# Substitutions in a minibinder for a nuclear transport factor 2 family protein

The target is a nuclear transport factor 2 family protein from Ferrovibrio sp.

Target sequence: MSPENAMHAEWECVKVLTHFFNSLDDRRFADLASCMTETGVWVRQGKPLEGRSAILSALAERSSTVSTRHLISNPEVKFRDEVAEVAAVVTIFHHDDGNGTQPAPIAPPRAILRFTAVMTSSGANWQIRQLKSDRLFGH

Starting binder: DEEWRLVSIKFSERDENSNGERLYRIIIEFEAEDGDPDKKIYIIIHIYFRKDGSIRIEIFVFDVDLRNADDV

All structures and effects on binding described here are predicted by computer, and none has been measured.

## Design 1: glutamine in place of Val72

The binder's last residue, Val72, nestles against target Trp42, His70 and Phe115 and makes backbone hydrogen bonds to target Arg44 and Gln45. With glutamine here, the design is a far poorer predicted binder than its parent, the starting sequence. The model finds no reliable placement for it, probably because a longer, polar side chain fits badly in an aromatic pocket.

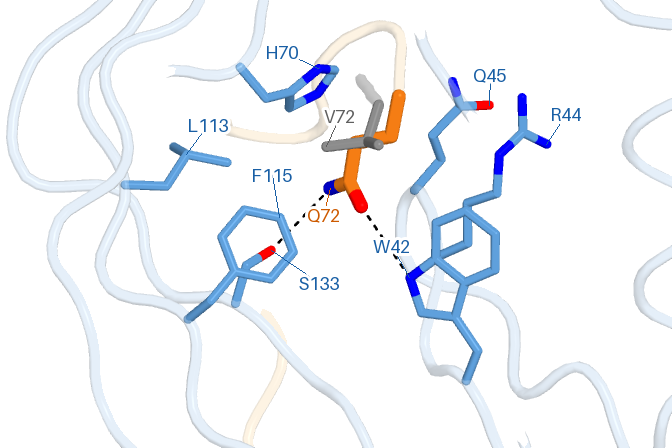
Glutamine (orange) in place of Val72 (gray), with target residues in blue, including Trp42, His70 and Phe115. Dashes in these pictures mark polar contacts in a single prediction; a bond that most other predictions lack is treated as absent in the text.

## Design 2: phenylalanine in place of Tyr24

Tyr24, on the binder's second strand, has no consistent contact with the target. Removing its hydroxyl leaves the prediction about level, and the parent stays. Phenylalanine does not engage the target either, which may explain the indifference.

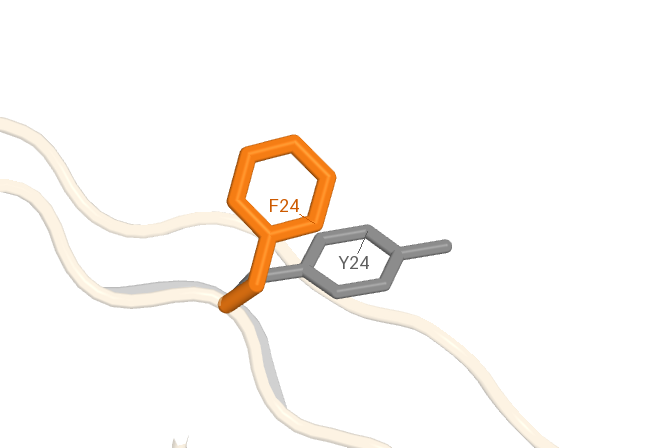
Phenylalanine in place of Tyr24, with no target residue near enough to draw.

## Design 3: threonine in place of Asn17

Asn17 sits in a binder loop and just grazes target Glu38. The threonine version comes out ahead in the prediction and becomes the parent. Thr17 brushes target Glu38 and Thr39, too lightly to explain the gain, though its branched side chain might influence the loop's shape.

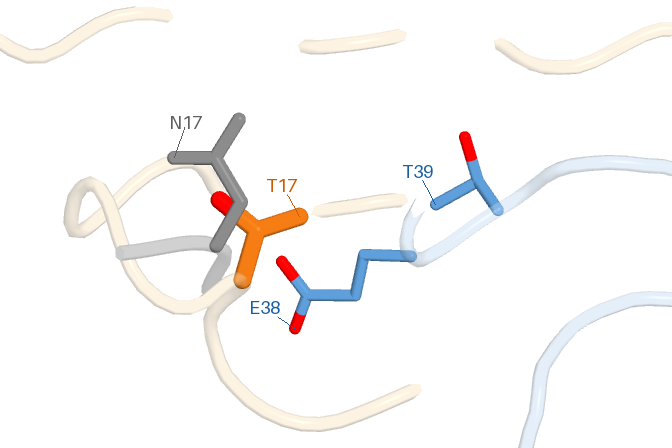
Threonine in place of Asn17, beside target Glu38 and Thr39.

## Design 4: proline in place of Asp15, aspartate in place of Glu29, phenylalanine in place of Tyr48

Binder Asp15, in a loop, and Glu29, on the second strand, have no regular target partners, while Tyr48 on the third strand rests against target Thr39 and hydrogen bonds to it. The combination is a better predicted binder, so all three substitutions carry forward.

Phe48 still leans on target Thr39, which now hydrogen bonds to binder Glu58. Glu58 gives up its salt bridge to target Arg129, and binder Ile27 loosens against target Glu50. Pro15 and Asp29 remain off the interface. The exchange of hydrogen bonds could help, as could a loop stiffened by proline, but their contributions cannot be separated.

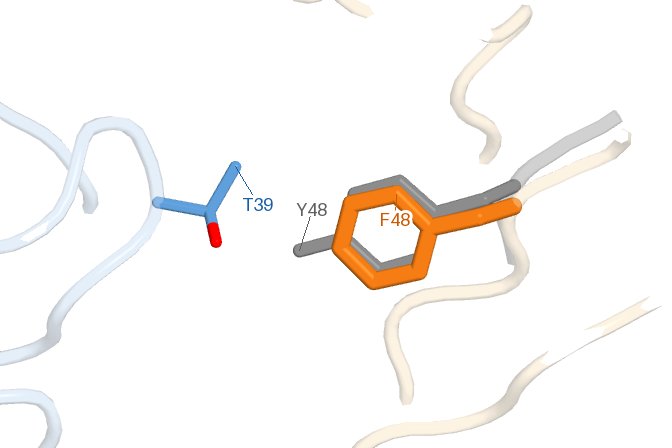
Phenylalanine in place of Tyr48, beside target Thr39.

## Design 5: phenylalanine in place of His46

His46, on the binder's third strand, lies against target Thr39. By the model, the phenylalanine design is much less likely to bind, and it is dropped. The new ring still meets target Thr39, and binder Leu23 joins it there, so the contacts do not account for the loss.

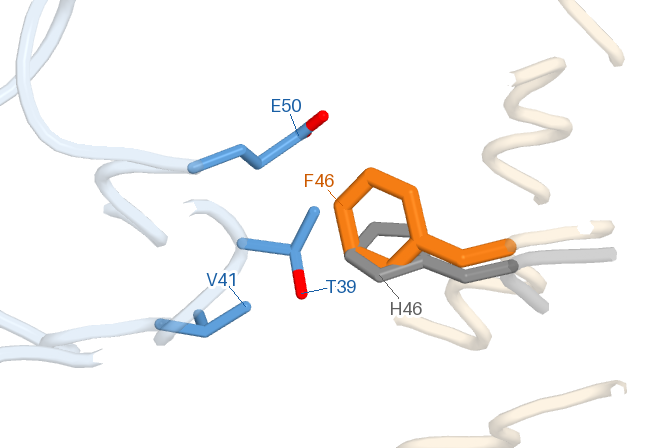
Phenylalanine in place of His46, with target Thr39, Val41 and Glu50.

## Design 6: phenylalanine in place of Tyr24, glycine in place of Ile27

Both positions are on the binder's second strand, where Tyr24 is off the interface and Ile27 only skims target Glu50. This pair comes out ahead in the prediction and is the new parent.

Neither new residue holds a target contact, but binder Arg25 now settles against target Glu50. Removing the isoleucine side chain may give the positive arginine room to approach that acidic group. Phe24 alone made little difference earlier, which points toward glycine, although that comparison used a different parent.

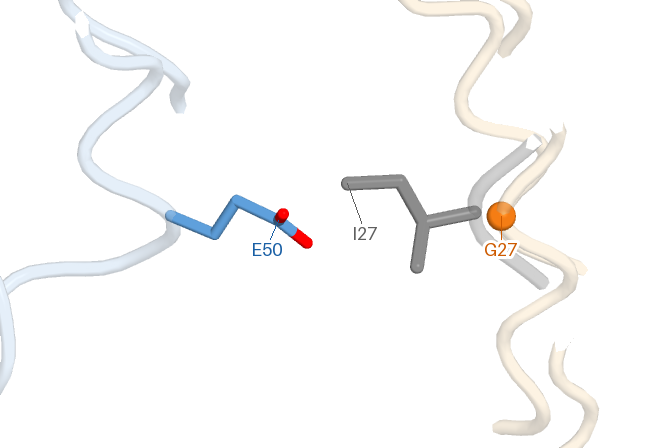
Glycine in place of Ile27, near target Glu50.

## Design 7: leucine in place of Arg14, phenylalanine in place of His46

Binder loop residue Arg14 lightly brushes target Glu50, and His46 rests on target Thr39. The prediction hardly moves, so neither substitution is kept. Leu14 makes no lasting contact, Phe46 and binder Leu23 lie against target Thr39, and binder Arg25 leaves target Glu50. The earlier penalty for Phe46 is absent, suggesting that either the new parent or Leu14 offsets it.

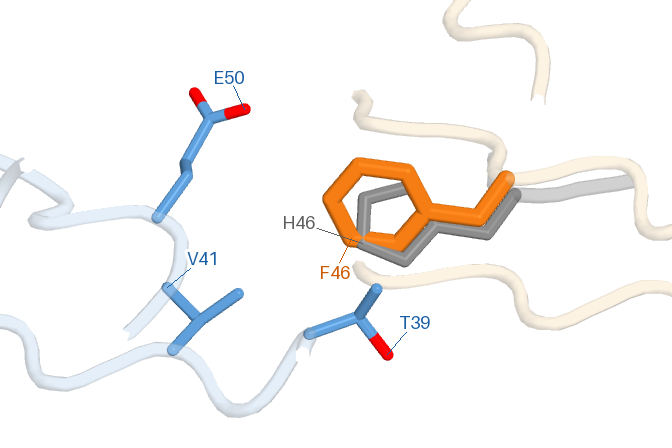
Phenylalanine in place of His46, near target Thr39, Val41 and Glu50.

## Design 8: valine in place of Phe60, tyrosine in place of Phe62, lysine in place of Ala69

On the binder's fourth strand, Phe60 covers target Val41, Arg129 and Gln130, and Phe62 covers target Val41, Val43, Pro48 and Gln130. In the binder's tail, Ala69 touches target Gln45 and makes a backbone hydrogen bond to target Arg135. The design falls far behind the parent in the prediction.

Val60 no longer reaches target Arg129, Tyr62 retains only target Val43 and Pro48, and Lys69 keeps just the backbone bond. Polar contacts appear elsewhere, including a salt bridge from binder Glu58 to target Arg129, while binder Tyr42 comes off target Pro48. Poorer coverage of the hydrophobic patch around target Val41 is a likely cause, though no single substitution can be blamed.

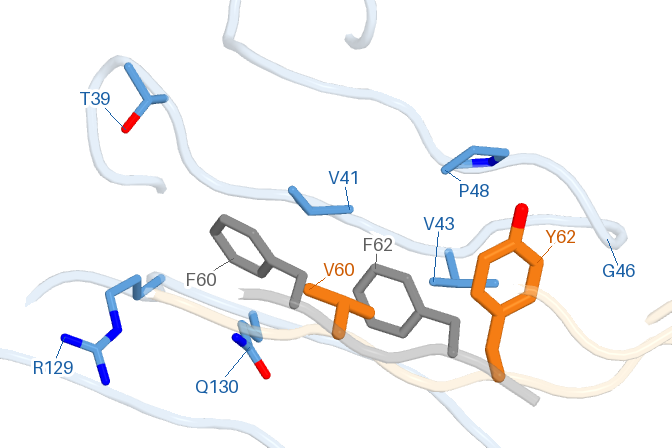
Valine in place of Phe60 and tyrosine in place of Phe62, with target residues including Val41, Val43, Pro48, Arg129 and Gln130.

## Design 9: leucine in place of Arg14

This time binder Arg14, with its glancing contact to target Glu50, changes alone. The result is about as likely to bind as the parent, by the model, and is not adopted. Leu14 stays off the target, and binder Arg25 again slips from target Glu50. That contact therefore seems dispensable, which weakens it as an explanation for design 6.

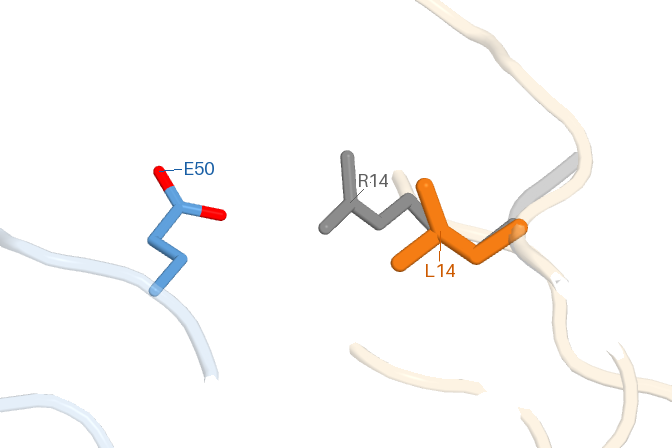
Leucine in place of Arg14, near target Glu50.

## Design 10: serine in place of Val64, glutamate in place of Asp70

Val64, on the binder's fourth strand, sits over target Gly46. Asp70, in the tail, hydrogen bonds to target Ser133 and the backbone of target Gln45. Together the substitutions give a much poorer predicted binder, and the parent stands.

Ser64 stays on target Gly46 and adds a hydrogen bond to its backbone. Glu70 trades the aspartate's bonds for contact with target Ala111 and Leu113 and a salt bridge to target Arg135. Its extra methylene plausibly carries the carboxylate past a site that suits aspartate, although losing valine's nonpolar surface could also matter.

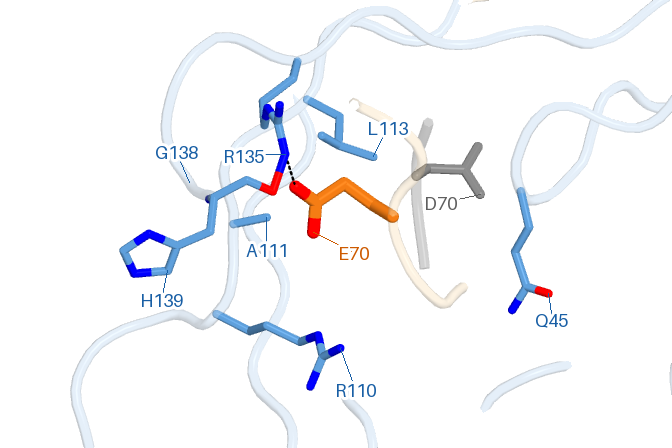
Glutamate in place of Asp70, with target residues including Gln45, Ala111, Leu113 and Arg135.

## Design 11: isoleucine in place of Leu23, arginine in place of Tyr42

Leu23, on the binder's second strand, grazes target Thr39, while Tyr42 on the third lies against target Pro48. The prediction puts this design far behind, and it is discarded. Ile23 keeps the faint contact. Arg42 leaves the proline to form a salt bridge with target Glu50, from which binder Arg25 withdraws. Aromatic rings stack well on proline, so an exposed ion pair may be a poor exchange, but the isoleucine cannot be cleared.

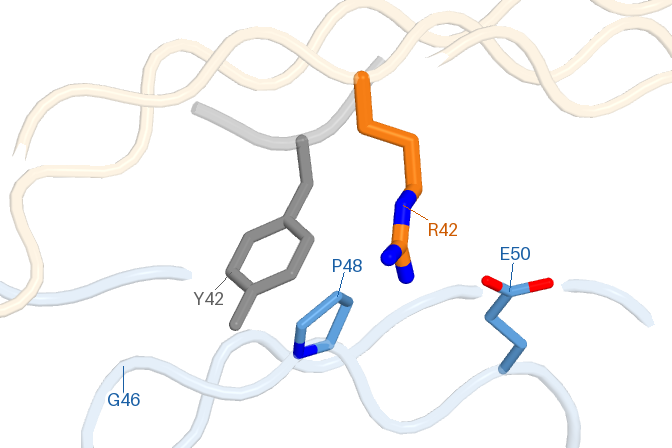
Arginine in place of Tyr42, with target Gly46, Pro48 and Glu50.

## Design 12: aspartate in place of Glu58

Glu58, on the binder's fourth strand, hydrogen bonds to target Thr39. Shortening it leaves predicted binding essentially unchanged, and glutamate stays. Asp58 loses that bond and only skims target Arg129, while binder His46 gains a hydrogen bond to target Glu50. Either these changes balance or neither bond contributes much.

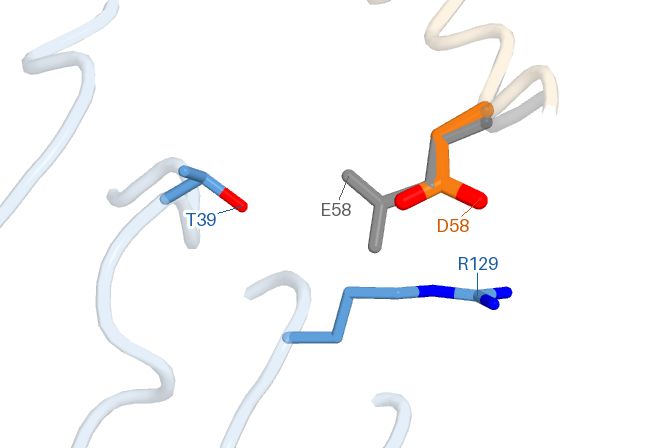
Aspartate in place of Glu58, with target Thr39 and Arg129.

## Design 13: phenylalanine in place of His46

Binder His46, still against target Thr39, now changes alone in the parent from design 6. The two come out about even in the prediction, and histidine is retained. Phe46 holds the same contact, while binder Arg25 leaves target Glu50. Tolerance of phenylalanine thus does not require Leu14. Compared with design 5, only Phe24 and Gly27 differ, and the glycine on the neighboring strand perhaps makes space for the larger ring.

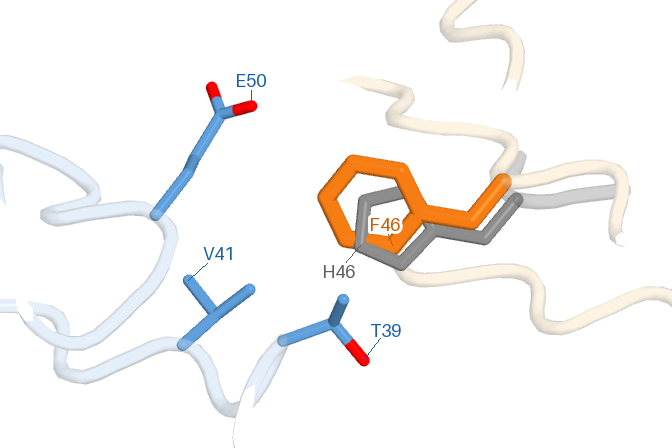
Phenylalanine in place of His46, alongside target Thr39, Val41 and Glu50.

## Design 14: valine in place of Arg14, phenylalanine in place of Leu23, alanine in place of Phe60

Binder Arg14 and Leu23 make marginal contact with target Glu50 and Thr39, respectively, whereas Phe60 spans target Val41, Arg129 and Gln130. The model makes this design far less likely to bind, so nothing carries forward.

Val14 is off the interface, Phe23 rests on target Thr39, and Ala60 reaches only target Gln130. Binder Ile44 moves onto target Val41 and binder Tyr42 hydrogen bonds to the backbone of target Gly46, but binder Arg56 ends up near the similarly charged target Arg129. As in design 8, losing the Phe60 ring is a plausible cause that is not isolated.

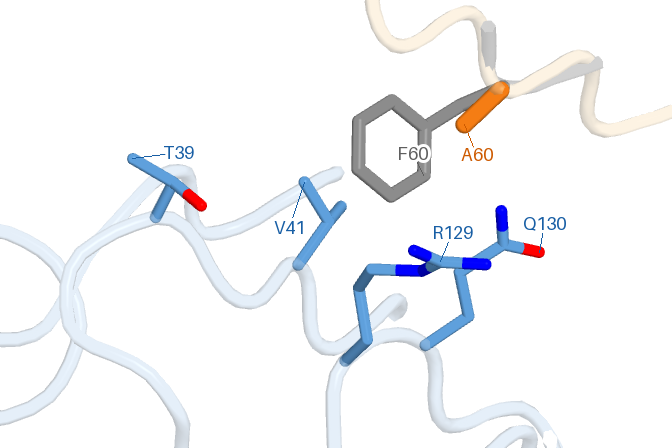
Alanine in place of Phe60, with target Thr39, Val41, Arg129 and Gln130.

## Design 15: glycine in place of Asp1

The binder's first residue, Asp1, has no stable target partner. With glycine, the design is neither a better nor a poorer predicted binder, and the parent remains. Gly1 also lacks a partner, so this end of the chain probably matters little to recognition.

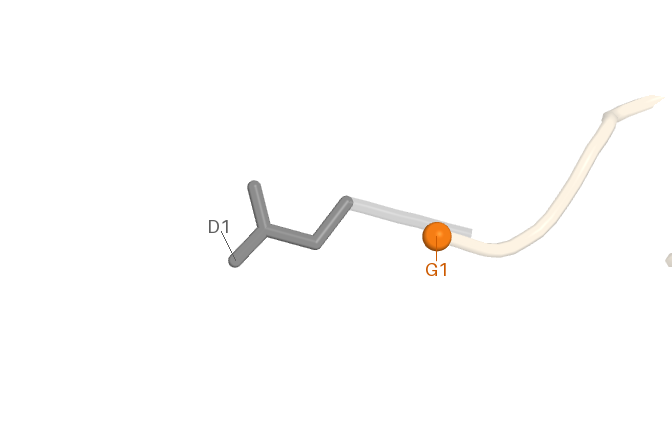
Glycine in place of Asp1, with the old binder laid onto the new pose and no target residue close enough to draw.

## Design 16: lysine in place of Asn19

Asn19 lies in a binder loop without a persistent target contact. Lysine ends up roughly tied with the parent in the prediction and is not kept. It forms no lasting contact either, so the added charge apparently finds nothing to pair with on the target.

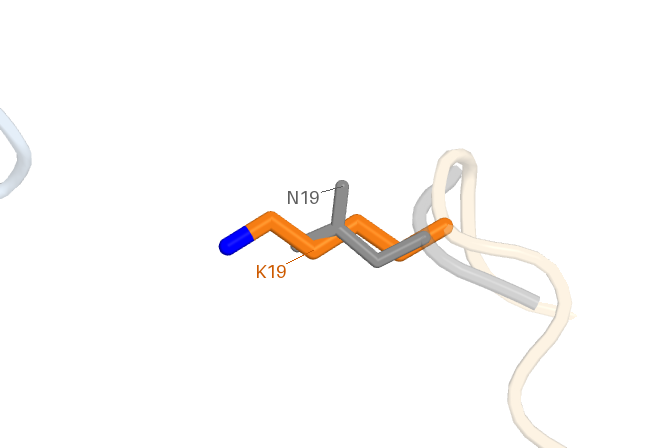
Lysine in place of Asn19, with no target residue within drawing range.

## Design 17: glutamate in place of Ser8, phenylalanine in place of Asp38, phenylalanine in place of His46

Binder Ser8, on the first strand, and Asp38, in a loop, are off the interface, while His46 meets target Thr39. Predicted binding is about the same, and the parent is kept. Glu8 and Phe38 gain no regular contacts, and Phe46 stays on target Thr39, consistent with this parent accepting either ring.

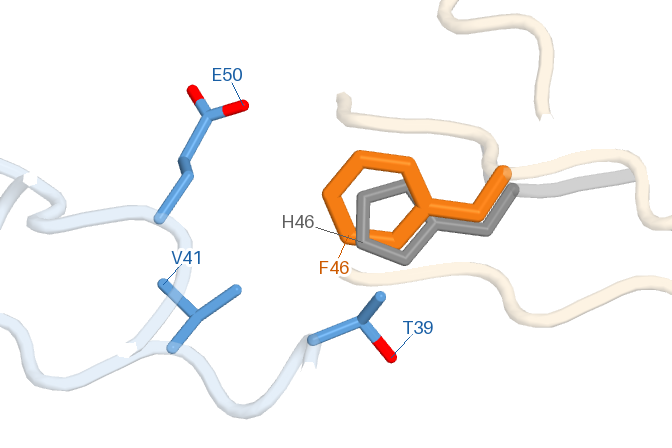
Phenylalanine in place of His46, shown with target Thr39, Val41 and Glu50.

## The best design

Design 6 is the best overall and a far better predicted binder than the start, with a confidently modelled interface. It carries Pro15, Thr17, Phe24, Gly27, Asp29 and Phe48.

Final binder: DEEWRLVSIKFSERPETSNGERLFRIGIDFEAEDGDPDKKIYIIIHIFFRKDGSIRIEIFVFDVDLRNADDV

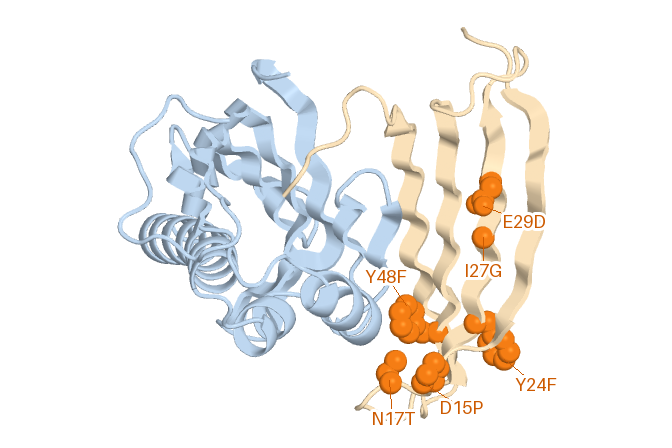
The whole final complex, with the target in pale blue, the binder in pale orange and side chains that differ from the start as orange spheres.

## What this target wants from a binder

The predictions favor a compact hydrophobic residue at the binder's end, with Val72 against target Trp42, His70 and Phe115. Glutamine alone there is very costly. Nearby, they appear to favor the short Asp70 for hydrogen bonds to target Gln45 and Ser133. Binder Asp71 pairs with target Arg110, though it is never varied.

Along the binder's sheet, the predictions favor aromatic cover: Phe60 and Phe62 over the patch around target Val41 and Val43, and Tyr42 on target Pro48, with nonpolar Val64 over target Gly46. This evidence comes from combined substitutions, but every design that makes these side chains smaller or more polar falls far behind, despite new hydrogen bonds or salt bridges. Such trades are the main thing to avoid.

The predicted gains come from changes at or beyond the interface's edge, near target Glu38, Thr39 and Glu50: binder Thr17, and the combinations containing Phe48 and Gly27. At binder position 46, histidine is the safer choice, since the model tolerates phenylalanine only alongside Phe24 and Gly27.